Recognition of a bacterial guanylate cyclase domain by a minibinder

A phenylalanine projected from a strand of the target, a bacterial guanylate cyclase domain-containing protein. Nearby lay acidic loops and a helix bearing both aliphatic and polar side chains. A 91-residue minibinder was mutated against this site, each round starting from the best design so far, called the parent. All structures and outcomes described here were computed, and none was measured.

Target sequence: MNNHKRKLAAIVFTDIVGFTKLTAENQSEASILLTEQRNLLRPIVDSHGGSWLKEMGDGLLLIFDTVTDAVNCTIKIQEAAMKIEHLILRIGY

Starting binder: MKVFMIRRRIPASPSVSVERVIELAKDFVRELKEKYGRPYSLVFEFGEDIDIILIGDVNGPGKEPIEEGSEEYLEIERAFDRFVESIAALQ

Computed backbone of the complex, before any changes:
């Protein structure tokens, strides 16, 4: 049975590290920062009941059962994104 | 905590291309981050309508929030409206 009555899908795109620009300038640093992003964000997504569907280079595709969960998780991701950007500044080059 | 949030709703065609919407969303979020130095996120709900929510500008160290009604806020809102129009044009 095809269950095509769609539940809410939340798409979250974040370019915390500027992956495209960093890849052009420093590929090893870009890889490290993407790993840090994944490590920081995956627990947040899991704790809000989200599904980590796909990493699209510098973006994330996430799905949630409800708008409330999607919005709440996105707010936490935005808070975490500011911490990652702060960390980049402290590392410098 | 202060959160920047703008919501729009547009009609959906019966066979909206979610993949194309995601491609446009990726480009839009990247453009906002490059211009304003802050990460933004988009939340979509696909049904008879497409609900589109722009979320970002959470307060952090060294950043002041964008005030509602400020020139920067109005620029982002106008850019978001152009993005929403591009989603509508996909259909």
């Amino acid at each position: 049975m095809n269950n095509h009555k769609r539940k809410l899908a939340a798409i979250v795109f974040t370019d915390i590290v500027g992956f495209t620009k960093l890849t052009a300038e420093n590929q090893s640093e870009a890889s490290i920062l993407l790993t840090e992003q994944r490590n920081l964000l995956r627990p947040i997504v899991d704790s809000h009941g989200g599904s980590w569907l796909k990493e699209m280079g510098d973006g994330l595709l996430l799905i949630f059962d409800t708008v409330t969960d999607a919005v709440n998780c996105t707010i936490k991701i935005q808070e975490a994104a500011m911490k990652i950007e702060h960390l980049i500044l402290r590392i410098g080059y | 905590m202060k959160v920047f949030m703008i919501r729009r709703r547009i009609p959906a065609s019966p066979s909206v291309s979610v993949e194309r919407v995601i491609e446009l969303a990726k480009d839009f979020v990247r453009e906002l981050k490059e211009k304003y130095g802050r990460p933004y996120s988009l939340v979509f709900e696909f049904g008879e309508d497409i609900d589109i929510i722009l979320i970002g500008d959470v307060n952090g160290p060294g950043k002041e929030p964008i005030e509602e009604g400020s020139e920067e806020y109005l620029e982002i809102e106008r850019a978001f409206d152009r993005f929403v129009e591009s989603i509508a044009a996909l259909q």

At the outset, the binder's second strand ran beside the target strand bearing Ile11 and Phe13, both of which also met the binder's first helix. Its first and third strands rested on the target helix at Val71, Thr74 and Ile75.

With M1S and K26R in place in round 1, the binder was predicted to outbind its parent. In the first helix, Lys26 had only grazed target Met56, whereas Arg26 lay against both Met56 and Phe13, perhaps because a flat guanidinium group suits an aromatic face. Binder Ser1 touched target Glu79, as methionine had. Neither mutation was tested alone, and both were carried forward.

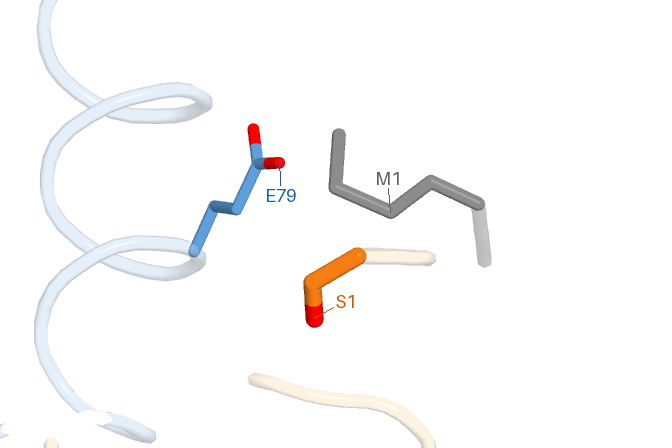
M1S beside target Glu79, with the old binder laid onto the new pose, the old side chain gray, the new one orange and the target residue blue. The close-ups each come from a single predicted structure, whose polar contacts are dashed; the text goes by what most predictions agree on, which may be fewer bonds.

Round 2 tested K33P, E34D and I55M, and the computed verdict was a loss. Binder Lys33 had formed salt bridges with target Asp15 and Asp58 and a hydrogen bond to the Ile16 backbone. Proline, uncharged and awkward in a helix, merely touched Asp15, a plausible source of the decline. Binder position 34 stayed peripheral, and Met55 kept the contacts of isoleucine.

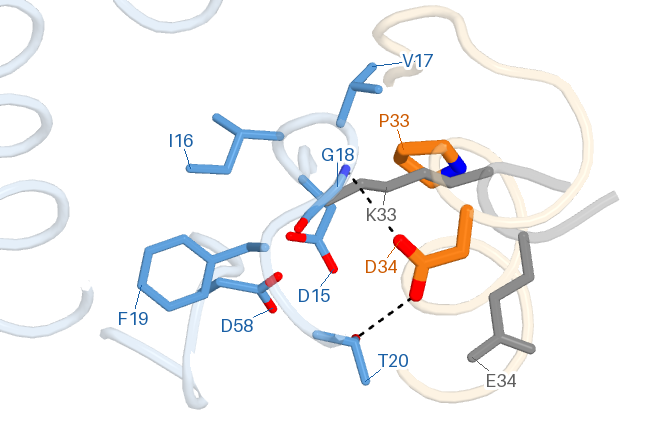
K33P and E34D near target Asp15, Ile16, Thr20 and Asp58.

In round 3, modelling suggested that S41Q and L42W greatly hindered recognition. In the parent's second strand, Ser41 had hydrogen-bonded to target Thr14 and Gln78, and Leu42 had paired backbones with target Phe13. The variant could not be placed reliably, so crowding by the larger side chains was only a conjecture.

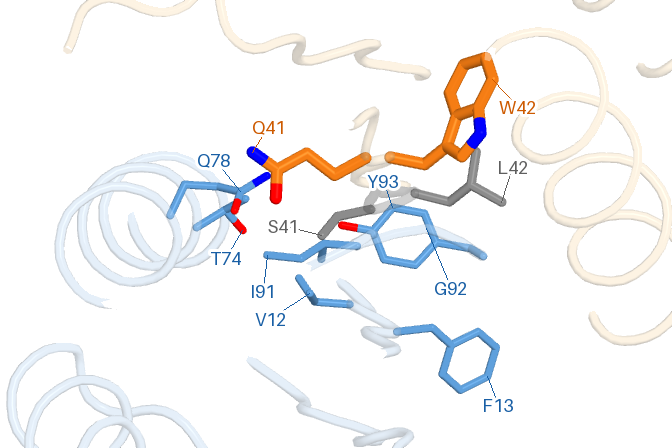
S41Q and L42W with target Phe13, Thr74 and Gln78.

As a result of D57N in round 4, predicted affinity was gained. Asp57, in the binder's third strand, had rested against target Gln78; asparagine hydrogen-bonded to that residue's backbone. An amide can donate a hydrogen bond where a carboxylate cannot, and shedding a negative charge near target Glu79 may also have helped. Among other shifts, binder Lys33 gained a salt bridge to target Glu85, and binder Tyr40 paired backbones with target Asp15. This variant became the parent.

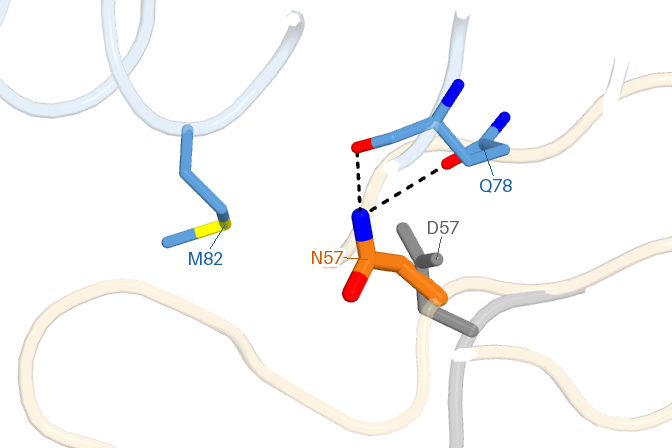
D57N beside target Gln78 and Met82.

In round 5, the R26Y, Y40E and L42H variant's modelled engagement faded sharply. The mutations replaced the binder arginine lying on target Phe13 and Met56, along with two residues that paired with the target strand. No dependable pose emerged to show which mattered most.

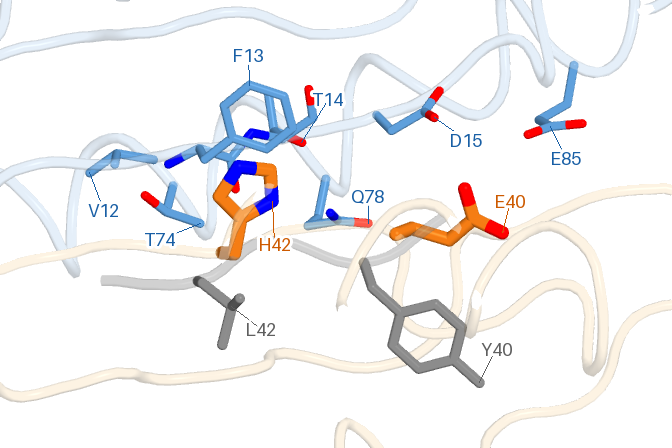
Y40E and L42H laid onto the earlier design's pose, near target Phe13, Thr14 and Asp15.

Round 6 tried I55Y, and predicted binding dropped. Ile55, in the binder's third strand, had sat on target Val71 and Thr74. Tyrosine reached Ile75 as well, but binder Met5 lost its contact with target Val71. A compact aliphatic group probably shared this helical surface more easily with its neighbours.

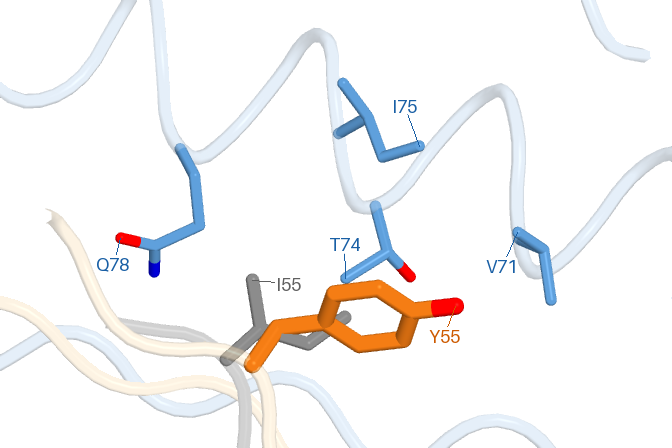
I55Y against target Val71, Thr74 and Ile75.

With I22P, R26Q and F44Y in round 7, the binder was expected to underperform its parent. Binder Tyr44 added packing against target Ile11 and Phe13, and Gln26 kept the partners of arginine. Binder position 22, however, left target Met56 and Leu61 for Phe13. Proline may have disturbed the first helix, although its effect was not isolated.

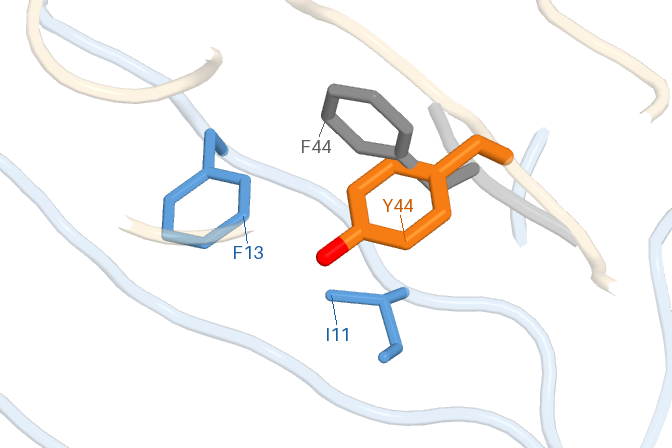
F44Y beside target Ile11 and Phe13.

Round 8 combined L42Q, F44Y and N57G, and the computed verdict was a heavy loss. Binder positions 42 and 44 lost their backbone bonds to target Phe13 and Ile11, binder Tyr40 came unpaired, and Gly57 gave up the bond to target Gln78. The paired strands appeared to have peeled apart.

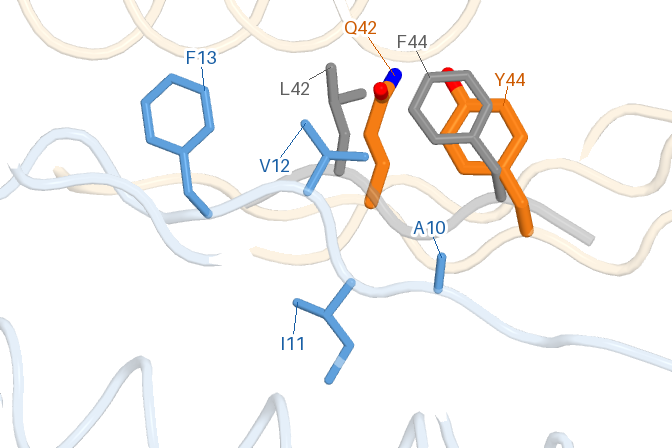
F44Y and L42Q along target Ala10 to Phe13.

In round 9, modelling suggested that S41Y hindered recognition. Tyrosine spread over target Phe13, Thr74, Ile77 and Gln78, but forfeited the serine's hydrogen bonds to Thr14 and Gln78, while binder Pro39 lost target Ile16 and Ala81. A small hydroxyl-bearing residue linking the target's strand and helix seemed worth more than added surface.

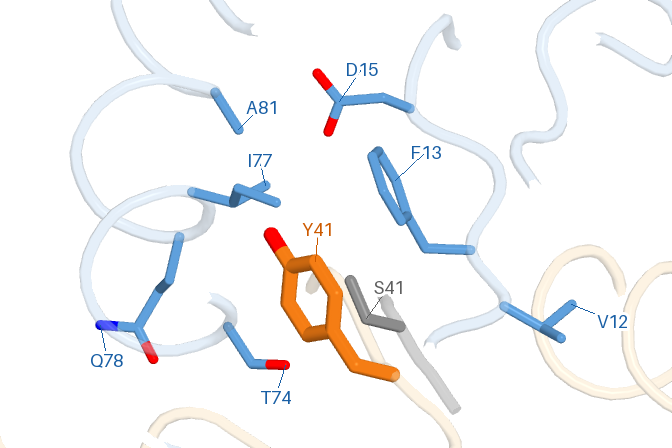
S41Y among target Phe13, Thr74, Ile77 and Gln78.

As a result of P39G and N57F in round 10, predicted affinity was lost. Pro39, in a binder loop, had nestled against target Ile16, Gln78 and Ala81, whereas glycine scarcely reached Gln78. Binder Phe57 lay along the target helix without the amide's hydrogen bond. Either the looser loop or the missing bond could have been responsible.

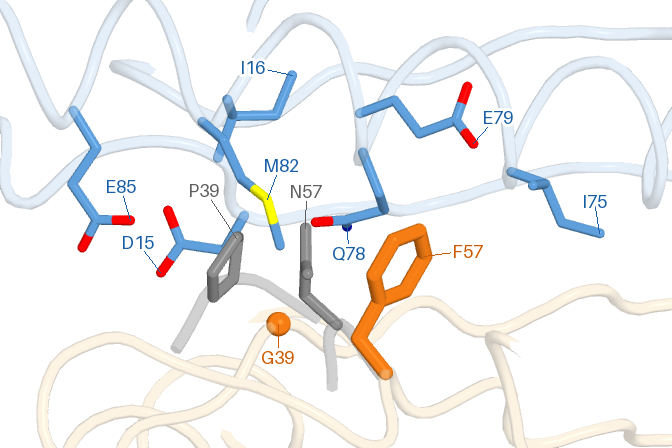
N57F and P39G near target Ile16, Ile75, Gln78 and Met82.

In round 11, the F44H variant's modelled engagement faded. The binder's backbone bond to target Ile11 persisted, so the contacts did not explain the result. Histidine may simply have been too polar for these hydrophobic surroundings.

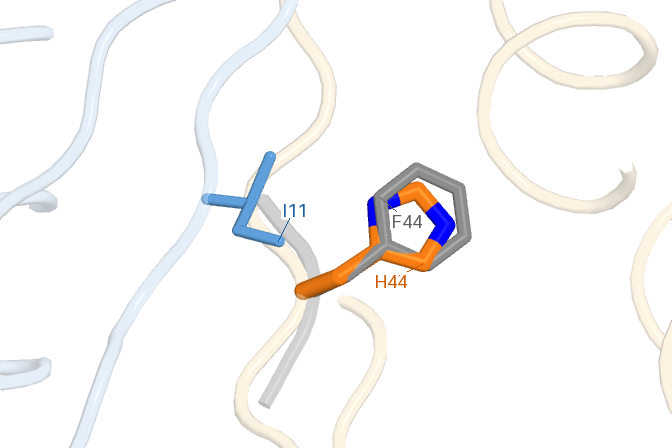
F44H beside target Ile11.

Round 12 tried V3F, M5Y and F46Q, and predicted binding dropped steeply. In the binder's first strand, Phe3 reached only what valine had, target Ile75 and Gln78, while Tyr5 largely lost methionine's hold on target Val71 and Ile75. Binder Gln46 gave up target Ile11. Hydrophobic packing thus thinned in two places, probably contributing to the fall.

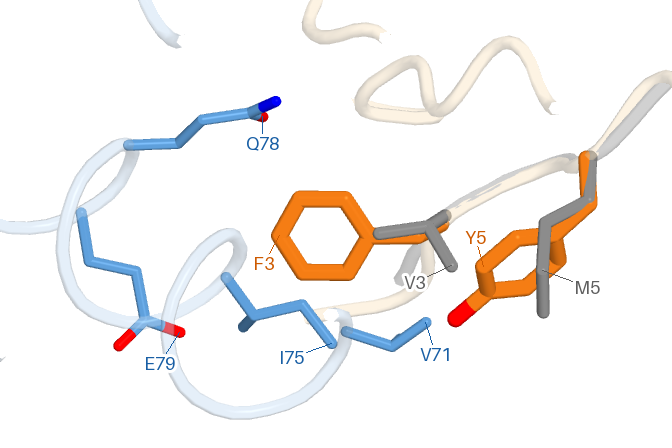
V3F and M5Y near target Val71, Ile75 and Gln78, with the old binder laid onto the new pose.

With Y40T, I55W and P61H in round 13, the binder was predicted to fall far short of its parent. Binder Thr40 lacked the backbone bonds to target Thr14 and Asp15, and His61 abandoned the loop proline's contacts with target Met82, Glu85 and Leu89. Binder Trp55 hydrogen-bonded to target Thr74, but, as with tyrosine there, binder Met5 lost target Val71. The three effects could not be separated.

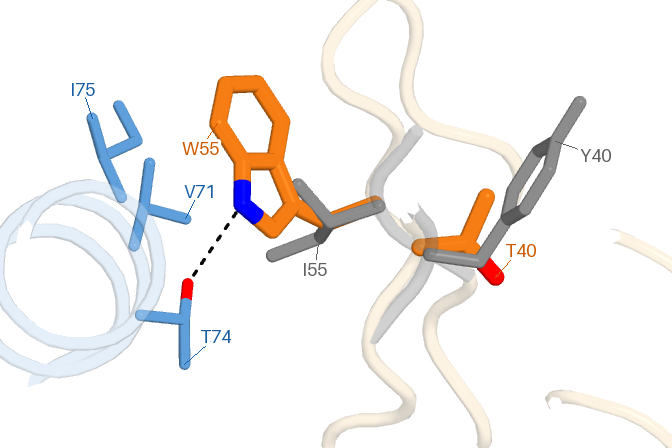
I55W and Y40T with target Val71, Thr74 and Ile75, the old binder laid onto the new pose.

Round 14 tested R30W, P39L and S41L, and the computed verdict was a large loss. Binder Arg30 had only skirted target Asp15 and Asp58, but Pro39 and Ser41 had each linked separate parts of the target. Leucine could not supply serine's hydroxyl, though without a trustworthy pose the cause remained open.

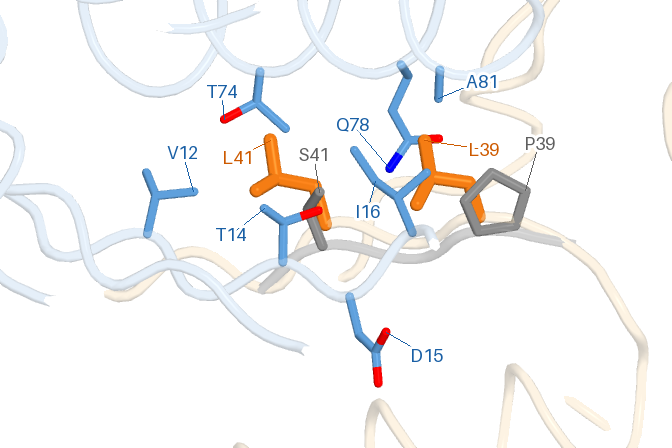
S41L and P39L laid onto the earlier design's pose, near target Thr14, Ile16, Gln78 and Ala81.

In round 15, modelling suggested that L42F left recognition essentially unchanged. The backbone bond to target Phe13 survived, consistent with either hydrophobic residue supporting the strand. Binder Tyr40 lost its backbone bonds, perhaps offset by a new bond from binder Lys33 to the target Val17 backbone. The parent was retained.

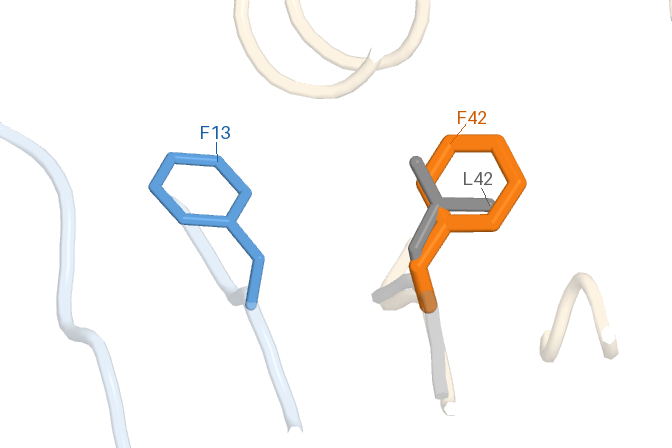
L42F beside target Phe13.

As a result of V43Y and E45M in round 16, much predicted affinity was lost. In the binder's second strand, Val43 had rested on target Val12, and Glu45 on target Val67. Tyrosine may have been too large for the valine's place, but no reliable complex was available to confirm this.

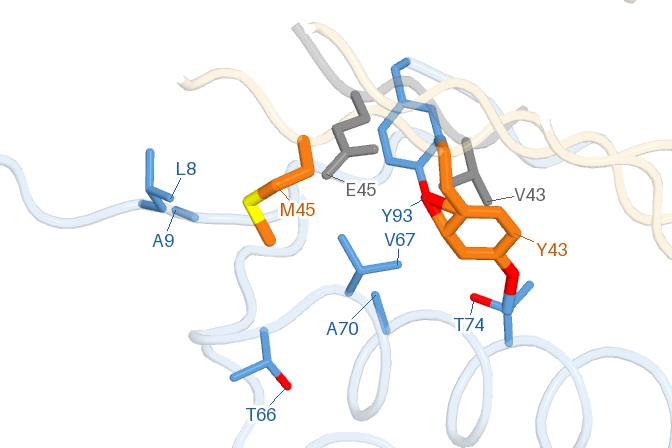
V43Y and E45M near target Leu8, Val67, Ala70 and Thr74.

In round 17, the F44L variant's modelled engagement remained about steady, and the parent was kept. Leucine preserved the backbone bond to target Ile11, just as histidine had. Their different outcomes suggested that hydrophobic character mattered more at binder position 44 than a ring as such.

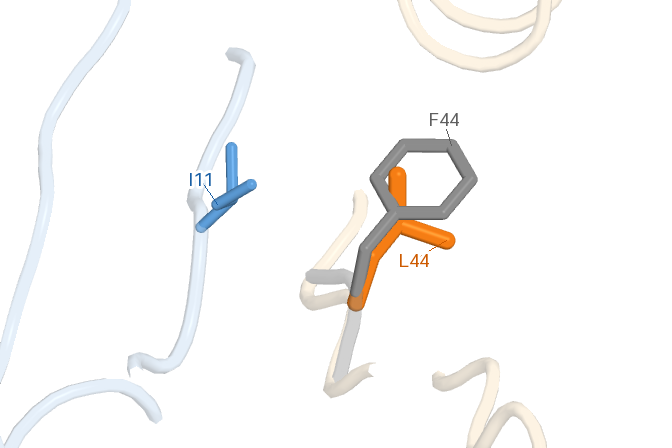
F44L beside target Ile11.

Round 18 tried A25V, E34F and F44W, and predicted binding rose. Binder Trp44 kept the backbone bond and added packing against target Ile11, Val12 and Phe13. In the first helix, Val25 settled on target Phe13, which alanine had hardly reached, while Phe34 only brushed target Thr20. Binder Arg30 also gained a salt bridge to target Asp58. Fuller burial of the target's hydrophobic strand was a likely explanation, though no single mutation could be credited. All three were carried forward.

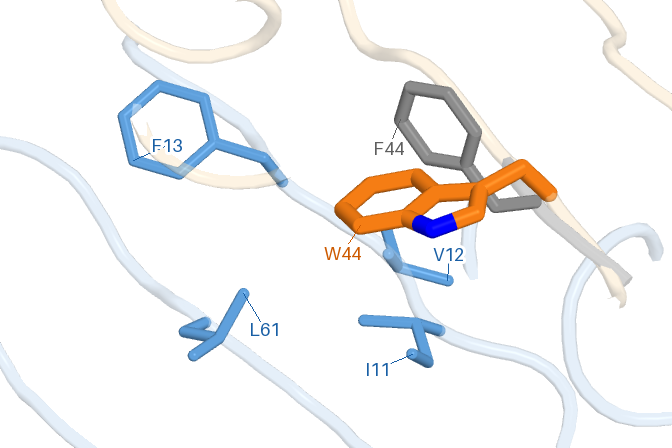
F44W among target Ile11, Val12, Phe13 and Leu61.

With L42E and P61M in round 19, the binder was predicted to underperform its parent badly. Binder Leu42 had paired with target Phe13, and Pro61 had lain on target Glu85 and Leu89. A charge beside the hydrophobic patch, or a less rigid loop, might have been responsible, but the variant's position was too uncertain to tell.

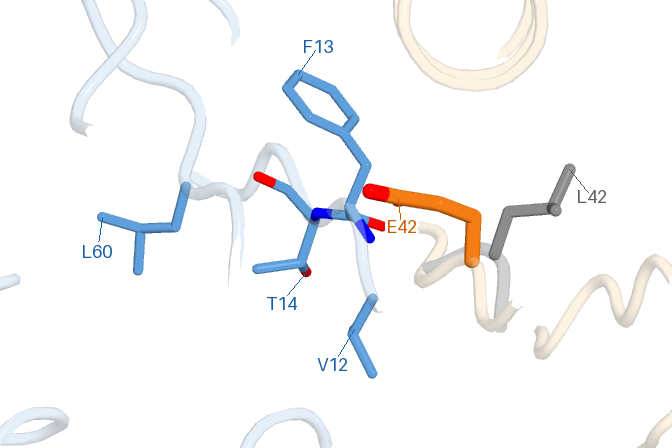
L42E laid onto the earlier design's pose, near target Val12, Phe13, Thr14 and Leu60.

The best design was therefore that of round 18, carrying M1S, A25V, K26R, E34F, F44W and D57N. It was predicted to bind far better than the starting design, and its interface was modelled with confidence.

Final binder: SKVFMIRRRIPASPSVSVERVIELVRDFVRELKFKYGRPYSLVWEFGEDIDIILIGNVNGPGKEPIEEGSEEYLEIERAFDRFVESIAALQ

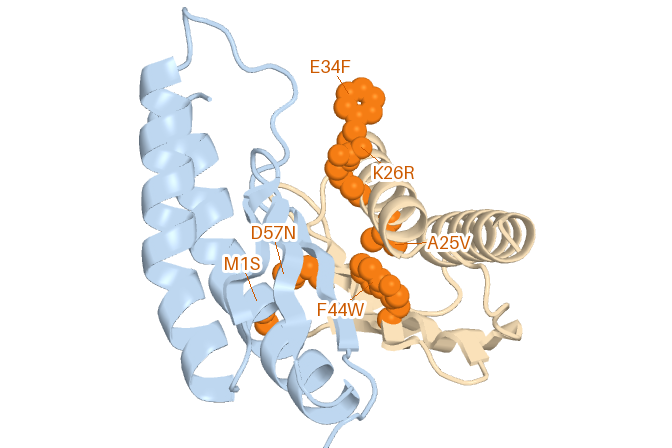
The final complex, with the target pale blue, the binder pale orange and the side chains that differ from the start as orange spheres.

The predictions favored a binder whose second strand paired, through the backbone of positions 40, 42 and 44, with target Asp15, Phe13 and Ile11. Along that strand they favored serine at 41, bonded to target Thr14 and Gln78, leucine or phenylalanine at 42, and a hydrophobic residue at 44. The best design had tryptophan there and a compact valine at 43. Its Val25, Arg26 and Val29 covered target Phe13, its Ile22 met target Met56 and Leu61, and its basic Arg30 and Lys33 complemented target Asp15, Asp58 and Glu85.

Against the target helix, the predictions favored nonaromatic hydrophobic residues at binder positions 3, 5 and 55, asparagine at 57, and retention of the prolines at 39 and 61. Single mutations argued against tyrosine at 41 or 55 and histidine at 44. Combined mutations argued, less directly, against proline in the first helix, polar residues at 42 and added bulk at 43.